# Nanobody swaps against a DUF1508 domain-containing protein

Target sequence: MGKFAIKPTNDGKYMFNLIANNNQVICTSQTYTSVANCKVGAESVRKNCAVDVEDQTVEGYEVLKNPKYEMYTDAGGKYRFRLKASNGEIVAASQAYADKASCLKGIRSIGSHAPDAEIVVIEPEE

Starting nanobody, with both chains numbered sequentially rather than by an antibody scheme: QVQLQESGGGLVQAGGSLRLSCVASGRTDSLNPMVWFRQAPGKERKFVAAIDRDGTKYAESVKGRFTISRDNAKNTVHLQMNSLKPEDTAVYYCHSEELFSDRHYWGKGTQVTVSS

Co-folded model of the target and the binder:
């Protein structure tokens, strides 16, 4: 069972990770000023997790309307994805992947985990 | 916004070493990756090395000689350059991207000159 794990950040804000059944982090959120706003962000990922992928790594790619996943090559030459909500806000971003297939698997993992993932608040470790 | 400032360049003989630093200031909380590029006179900017939360990557021409590292507490990225060759002569640029926007940032560059 996947989880949206909300935790505090060093600057007094909050962020979530979407965590797979095997405890791997699938994607991370931006920071939010409150736990309540962070929960809204997690719900946005749940709502938008089944949208189409804009593959920006293909020359001449088709620009899709939001909401969408964007898959791209970062400046370091690795693959990443991000999930954009209807208003263009980036509600989730991935780690860097060495190859496109792994990046696409990460996107599919959001779709399989997010719909049923429980939102939990994680206390800071000592 | 974000500013990137390189330092540590200079003149060095072949076989020598230099350590470059890139200090990030401003709203740096989601910059990833941090990347070094270099540009020789009359040439295009070329990738040198990158570091992110997941690891490092190097251009083939610098593998085994250059090491990229990150000091998260100081928002600083370093490039340790050993066994320098004349073909390493270039302006070295620090670059980064935001994860949660389309913004990219470049430093002003630092000159590295390797003499025979």
């Amino acid at each position: 069972m996947g989880k949206f794990a909300i935790k505090p950040t060093n600057d007094g804000k909050y962020m979530f990770n979407l965590i797979a059944n095997n405890n791997q982090v699938i994607c991370t959120s931006q920071t939010y000023t409150s736990v309540a706003n962070c929960k809204v962000g997690a719900e946005s990922v749940r709502k938008n997790c089944a949208v189409d992928v804009e593959d920006q790594t293909v020359e001449g790619y088709e620009v899709l309307k939001n909401p969408k996943y964007e898959m791209y090559t970062d400046a370091g030459g690795k693959y990443r994805f991000r999930l954009k909500a209807s208003n263009g806000e980036i509600v989730a971003a991935s780690q860097a992947y060495a190859d496109k297939a792994s990046c696409l698997k990460g996107i599919r993992s959001i779709g399989s985990h997010a719909p049923d993932a429980e939102i939990v608040v994680i206390e800071p470790e000592e | 916004q974000v500013q990137l400032q390189e330092s540590g360049g200079g003149l060095v003989q072949a076989g020598g070493s230099l350590r470059l630093s890139c200090v990030a200031s401003g709203r740096t909380d989601s910059l990833n990756p941090m990347v070094w590029f270099r540009q020789a006179p009359g040439k295009e900017r070329k990738f040198v090395a990158a570091i992110d939360r997941d690891g490092t990557k190097y251009a083939e021409s610098v593998k085994g000689r250059f090491t990229i590292s990150r000091d998260n507490a100081k928002n600083t990225v370093h490039l340790q350059m050993n066994s320098l060759k004349p073909e390493d002569t270039a302006v070295y640029y620090c670059h980064s991207e935001e994860l949660f926007s389309d913004r990219h940032y470049w430093g002003k560059g630092t000159q590295v000159t390797v003499s025979s």

Every structure and every effect on binding here is a computer prediction, not a measurement.

## Leucine in place of Phe100, alanine in place of Ser101

Would these CDR3 swaps hurt how the binder sticks to the target?

Prediction: Yes, badly. In the starting design, Phe100 packs against target Ser29, Gln30, Ile90, Ala92 and Ala93, while the Ser101 backbone hydrogen-bonds to target Arg82. The mutant cannot be placed reliably on the target. Leucine may be too small to replace the ring, though either swap could be responsible.

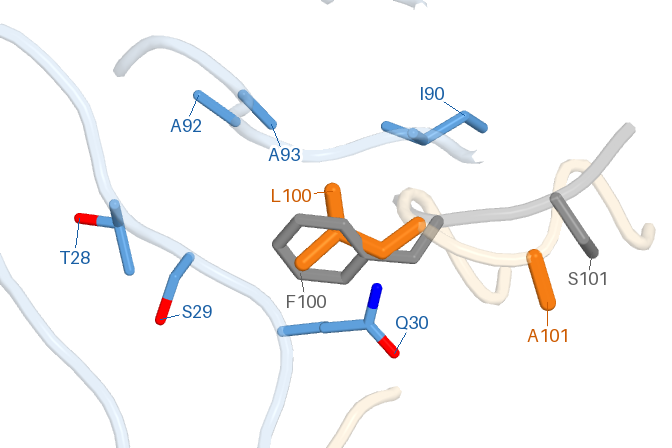
Leu100 and Ala101 with target Ser29, Gln30 and Ile90; close-ups show old side chains gray, new ones orange and target residues blue. These views use one predicted model apiece and draw its polar contacts as dashes; the description keeps to bonds found in a majority of the models.

## Leucine in place of Lys57, valine in place of Leu99

True or false: relative to the running best, still the starting design, these swaps would favor binding.

Prediction: False; they should strongly disfavor it. In CDR2, leucine cannot make Lys57's hydrogen bond to the target's Gly77 backbone. In CDR3, the shorter valine only grazes target Arg80, where Leu99 packs. The binder's Phe47 and Ser101 also lose contacts.

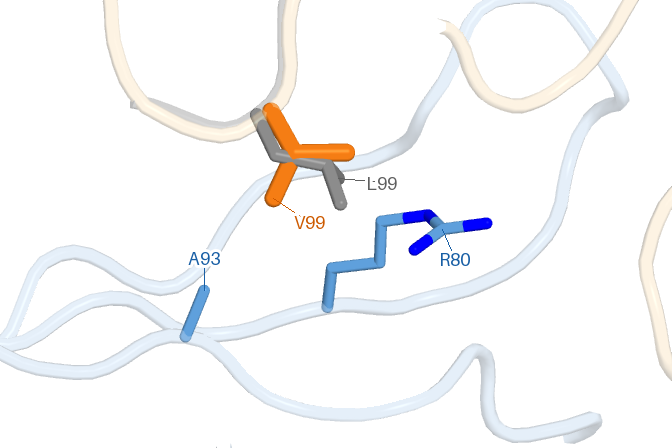
Val99 with target Arg80 and Ala93.

## Tyrosine in place of Pro33, asparagine in place of Lys57

Does this pair compromise recognition of the target?

Prediction: No, recognition improves, and the mutant becomes the running best. In CDR1, Pro33 only packs against target Asp74. Tyrosine keeps that packing and hydrogen-bonds to both Asp74 and the target's Gly76 backbone. Asn57 bonds to that same backbone, where lysine reached target Gly77. Tyrosine's hydroxyl plausibly suits this polar loop, but the swaps share the credit.

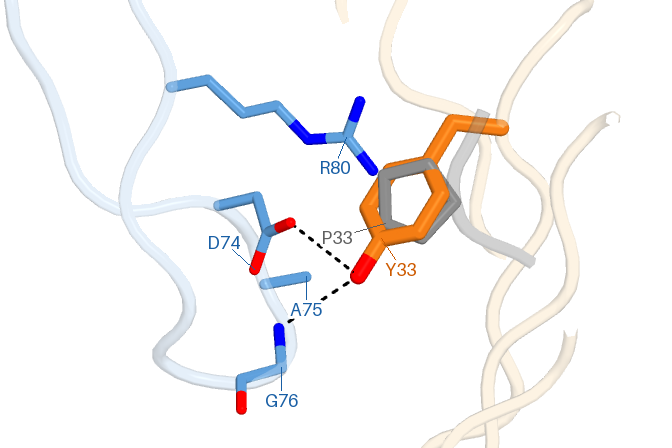
Tyr33 with target Asp74, Gly76 and Arg80.

## Glutamate in place of Arg53

How does this CDR2 swap alter the way the binder recognises the target?

Prediction: Recognition worsens sharply. Arg53 only brushes target Met15, and glutamate finds no lasting partner. Yet the binder's Tyr33 loses its hydrogen bonds, and its Asp52 comes close to the like-charged target Asp74. Reversing the charge seems to disturb the neighbouring contacts.

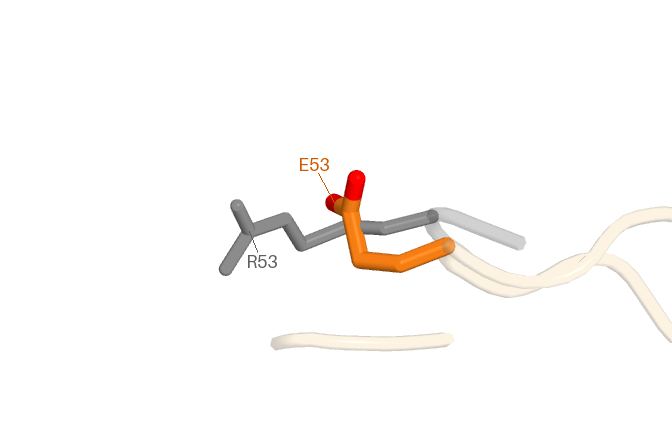
Glu53, with the old binder overlaid on the new pose and no target residue near enough to draw.

## Valine in place of Asp52

State how this CDR2 swap alters the interaction between binder and target.

Prediction: The interaction is greatly diminished. Asp52 forms a salt bridge with target Arg80, which valine scarcely touches. With no other edit involved, the lost charge pairing is the likely cause.

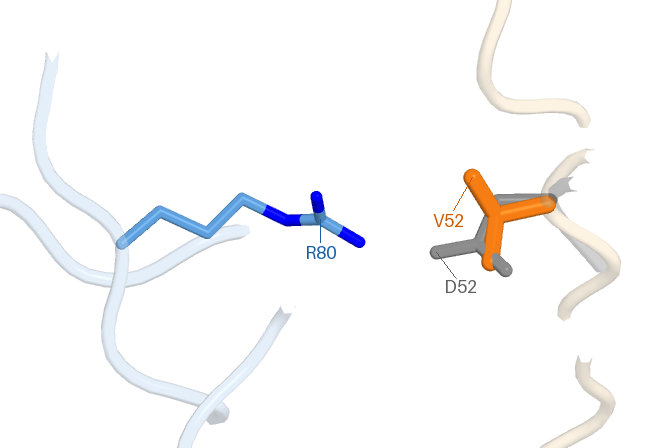
Val52 with target Arg80.

## Asparagine in place of Asp29, lysine in place of Phe100

Would these swaps in CDR1 and CDR3 weaken the binder's hold?

Prediction: Yes, severely. The running best has a salt bridge from Asp29 to target Lys13, along with the Phe100 packing. The mutant gives up both that charge and the ring, and has no dependable pose. A flexible, charged lysine is probably a poor substitute beside target Ile90 and Ala92.

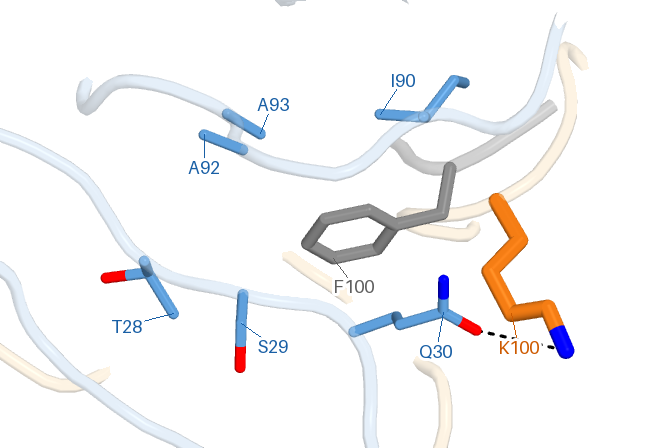
Lys100 with target Ser29, Gln30, Ile90 and Ala92.

## Tyrosine in place of Phe100, serine in place of Asp102

True or false: relative to the running best, these CDR3 swaps would favor binding.

Prediction: False; binding should suffer greatly. Tyr100 keeps part of the ring's packing and adds hydrogen bonds to target Thr28 and Ser29. Serine, however, gives up Asp102's salt bridges to target Arg82 and Lys84, and the binder's Ser101 loses its backbone bond. Those losses may outweigh the new bonds.

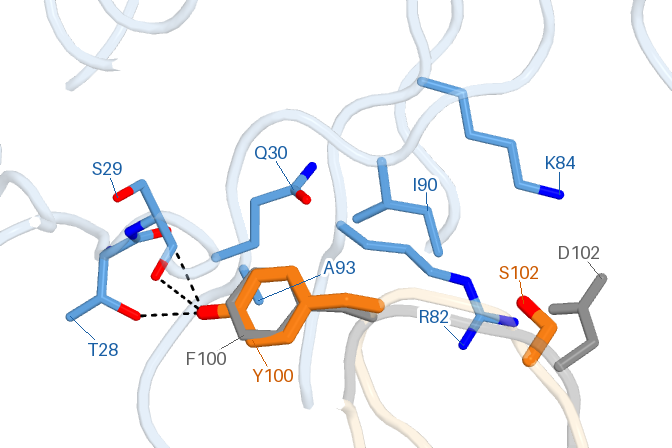
Tyr100 and Ser102 with target Thr28, Ser29, Arg82 and Lys84.

## Glutamine in place of Glu98, tyrosine in place of Phe100

Does this CDR3 pair compromise recognition?

Prediction: No, recognition is about the same, and the running best stays. Position 98 only skims target Arg82 with either side chain. Tyr100 again bonds to target Thr28 and Ser29 and keeps most of the packing. Tyrosine thus looks tolerable, which points to losing Asp102 as the previous mutant's main problem.

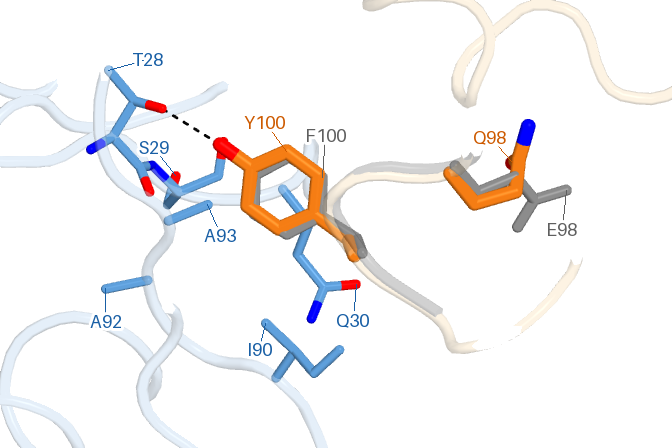
Gln98 and Tyr100 with target Thr28, Ser29 and Gln30.

## Phenylalanine in place of Asp29

How does this CDR1 swap change recognition of the target?

Prediction: Recognition improves, making this the running best. The salt bridge to target Lys13 disappears, and the ring only brushes target Asp11, Lys13 and Thr31. Elsewhere, the binder's Glu98 gains a backbone hydrogen bond to target Arg82. The old bridge appears dispensable, but the local contacts do not explain the gain.

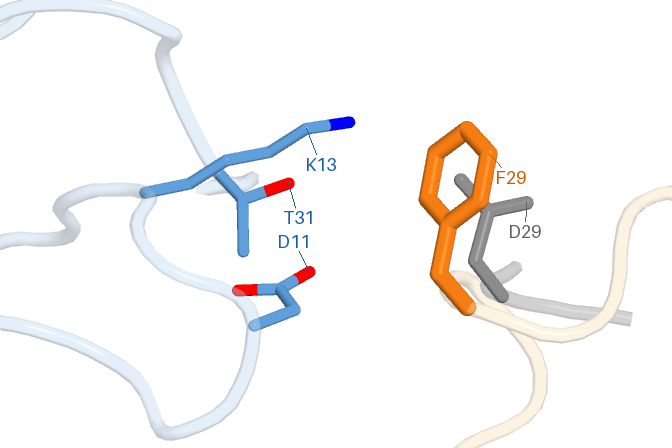
Phe29 with target Asp11, Lys13 and Thr31.

## Isoleucine in place of Phe100

State the effect of this CDR3 swap on the interaction.

Prediction: The interaction is much diminished. Isoleucine packs against target Gln30 and Ile90 but no longer covers target Thr28, Ser29, Ala92 or Ala93. Since this is the only edit, it suggests that being hydrophobic is not enough: the site seems to need a broad, flat ring.

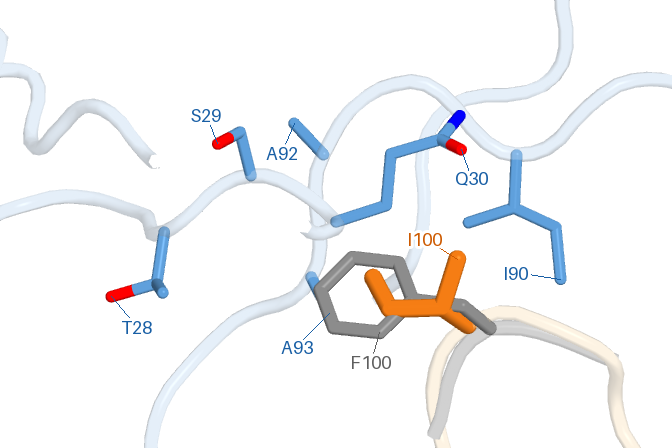
Ile100 with target Thr28, Gln30, Ile90 and Ala93.

## Threonine in place of Val35

Would this CDR1 swap hurt how the binder sticks?

Prediction: Yes, a great deal. Val35 packs against target Ala75, while threonine hardly meets it. The binder's Phe47 also loses Ala75, and its Asn57 and Glu98 lose hydrogen bonds. Valine and threonine have similar shapes, so the likely trouble is a hydroxyl in a nonpolar contact.

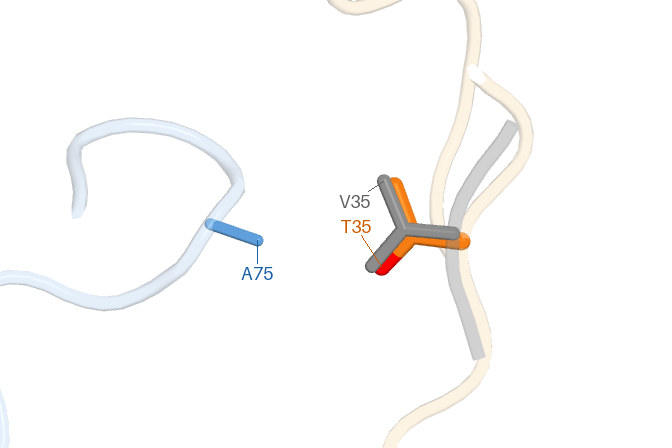
Thr35 with target Ala75.

## Glutamate in place of Ser101

True or false: relative to the running best, this CDR3 swap would favor binding.

Prediction: False; it should strongly disfavor binding. The backbone hydrogen bond from position 101 to target Arg82 is lost, as are bonds from the binder's Asn57 and Glu98. Glutamate merely grazes target Ile90 and forms no salt bridge. A larger, charged side chain may shift the loop's backbone.

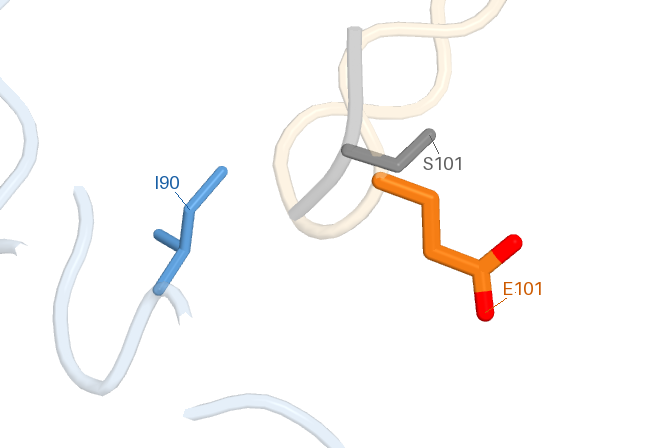
Glu101 with target Ile90.

## Tryptophan in place of Phe29, valine in place of Phe100

Do these swaps compromise recognition of the target?

Prediction: Yes, heavily. Trp29 gains packing against target Asn10 and Asp11, but Val100 retains only target Gln30 from the patch that phenylalanine covers. Given the isoleucine result, valine is the likelier cause, and tryptophan's own effect remains unknown.

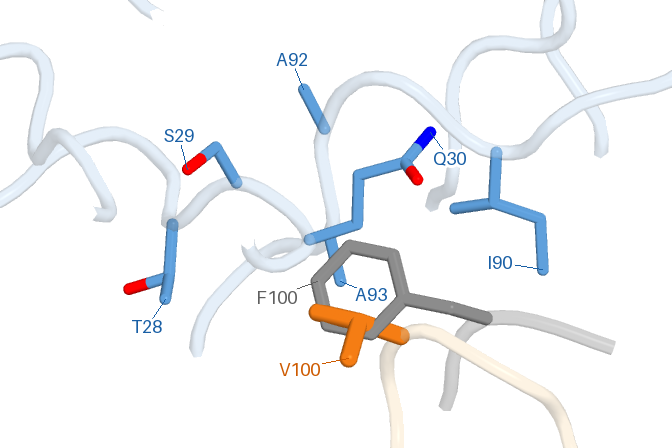
Val100 with target Thr28, Gln30, Ile90 and Ala93.

## Aspartate in place of Phe29, alanine in place of Leu99

How does this pair alter recognition?

Prediction: Recognition becomes much worse. Restoring Asp29 undoes an earlier gain and puts a negative charge near target Asp11. Alanine is too short to keep Leu99's packing on target Arg80, and the binder's Tyr33 loses its hydrogen bonds. Both swaps may contribute.

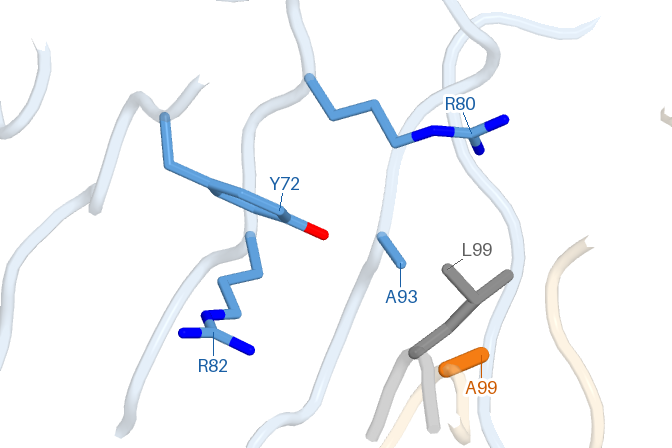
Ala99 with target Tyr72, Arg80 and Arg82.

## Tyrosine in place of Val35, leucine in place of Asp102

State how these swaps alter the interaction with the target.

Prediction: The interaction is greatly diminished. Tyr35 still packs on target Ala75, but the binder's Phe47 no longer does, perhaps because the ring crowds it. Leu102 packs against target Arg82 and Ile90 at the cost of the salt bridges to target Arg82 and Lys84. Either change could explain the drop.

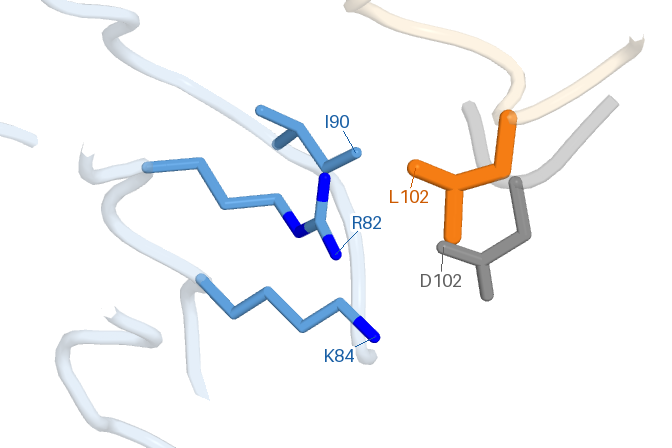
Leu102 with target Arg82, Lys84 and Ile90.

## Lysine in place of Tyr33, aspartate in place of Leu99

Would these swaps loosen the binder's grip?

Prediction: Yes, drastically. In the running best, Tyr33 and Leu99 both pack against target Arg80, and Tyr33 bonds to target Asp74 and Gly76. The new charges might seem to complement Asp74 and Arg80, yet no reliable pose emerges. Charge matching apparently cannot replace the packing here.

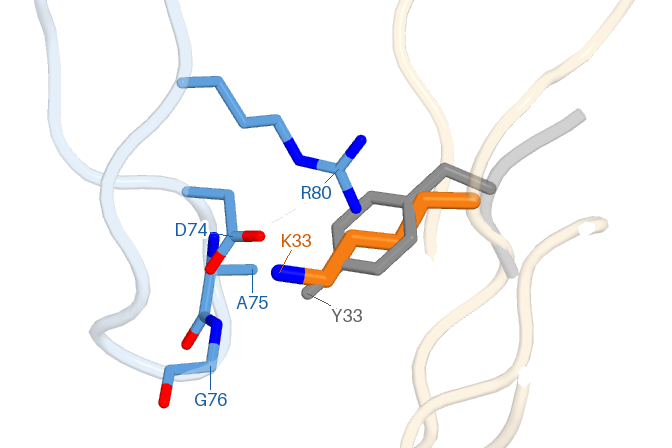
Lys33, overlaid on the earlier design's pose, with target Asp74, Gly76 and Arg80.

## Aspartate in place of Glu98, lysine in place of His104

True or false: relative to the running best, these CDR3 swaps would favor binding.

Prediction: True, and the mutant becomes the running best. Asp98 only brushes target Arg82, losing Glu98's backbone hydrogen bond, and position 104 has no lasting target contact before or after. The contacts do not explain the improvement, and neither swap can be credited alone.

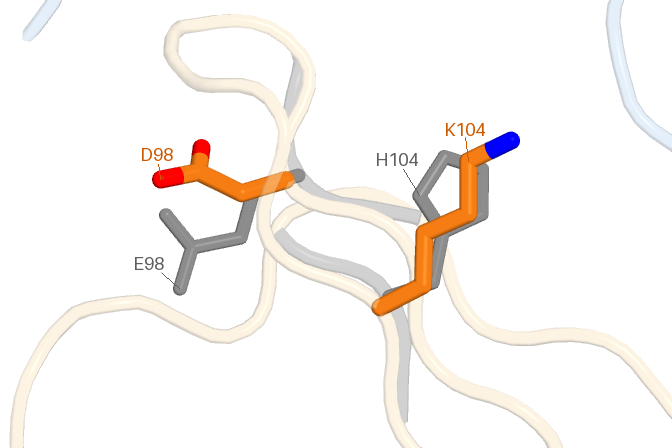
Asp98 and Lys104, with no target residue near enough to draw.

## Glutamate in place of Asp54, lysine in place of Phe100

Does this pair compromise recognition?

Prediction: Yes, severely. In CDR2, Glu54 packs against target Gln95, which aspartate barely reaches. Lys100 hydrogen-bonds to target Thr28 and Ser29 but loses the packing on target Ile90 and Ala92, and the binder's Ser101 loses its backbone bond. Removing the ring is again the probable cause.

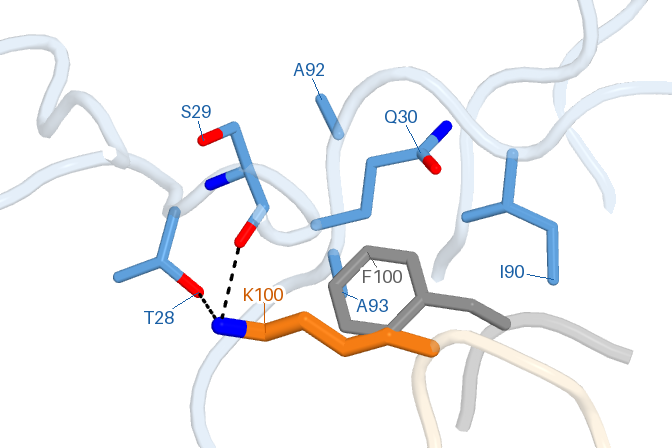
Lys100 with target Thr28, Ser29, Ile90 and Ala92.

## What this target wants from a binder

The best design overall carries Phe29, Tyr33, Asn57, Asp98 and Lys104. It has a confidently modelled interface and is predicted to bind far better than the starting nanobody.

Final sequence: QVQLQESGGGLVQAGGSLRLSCVASGRTFSLNYMVWFRQAPGKERKFVAAIDRDGTNYAESVKGRFTISRDNAKNTVHLQMNSLKPEDTAVYYCHSEDLFSDRKYWGKGTQVTVSS

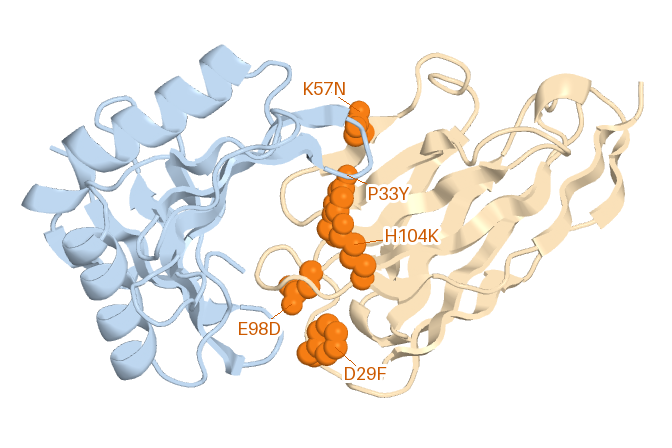
The final complex, with the target pale blue, the binder pale orange and the side chains that differ from the start as orange spheres.

The predictions favor an aromatic ring at binder position 100, spread over target Thr28, Ser29, Gln30, Ile90, Ala92 and Ala93. Phenylalanine serves, and tyrosine appears tolerated. Every mutant with an aliphatic residue or lysine there fares much worse.

Around the target's Asp74 to Gly76 stretch, they favor Tyr33 for packing and hydrogen bonds, and a compact, nonpolar Val35 that meets target Ala75 alongside framework Phe37 and Phe47. Asn57, introduced with Tyr33, ends up packing against target Lys78.

The target's arginines are best met with both charge and shape. Binder Asp52 pairs with target Arg80 while Leu99 packs against it. Binder Asp102 pairs with target Arg82, which also bonds to the backbone of the small Ser101. The predictions also favor keeping binder Arg53, which hydrogen-bonds to target Asn17 in the final model.

Gains can come from lightly engaged positions, as with Phe29 and the Asp98 and Lys104 pair, though for unclear reasons. The changes the predictions argue against are removing the ring at 100, neutralising Asp52 or Asp102, placing glutamate at 53 or 101, making Val35 polar and, less certainly, shortening Leu99.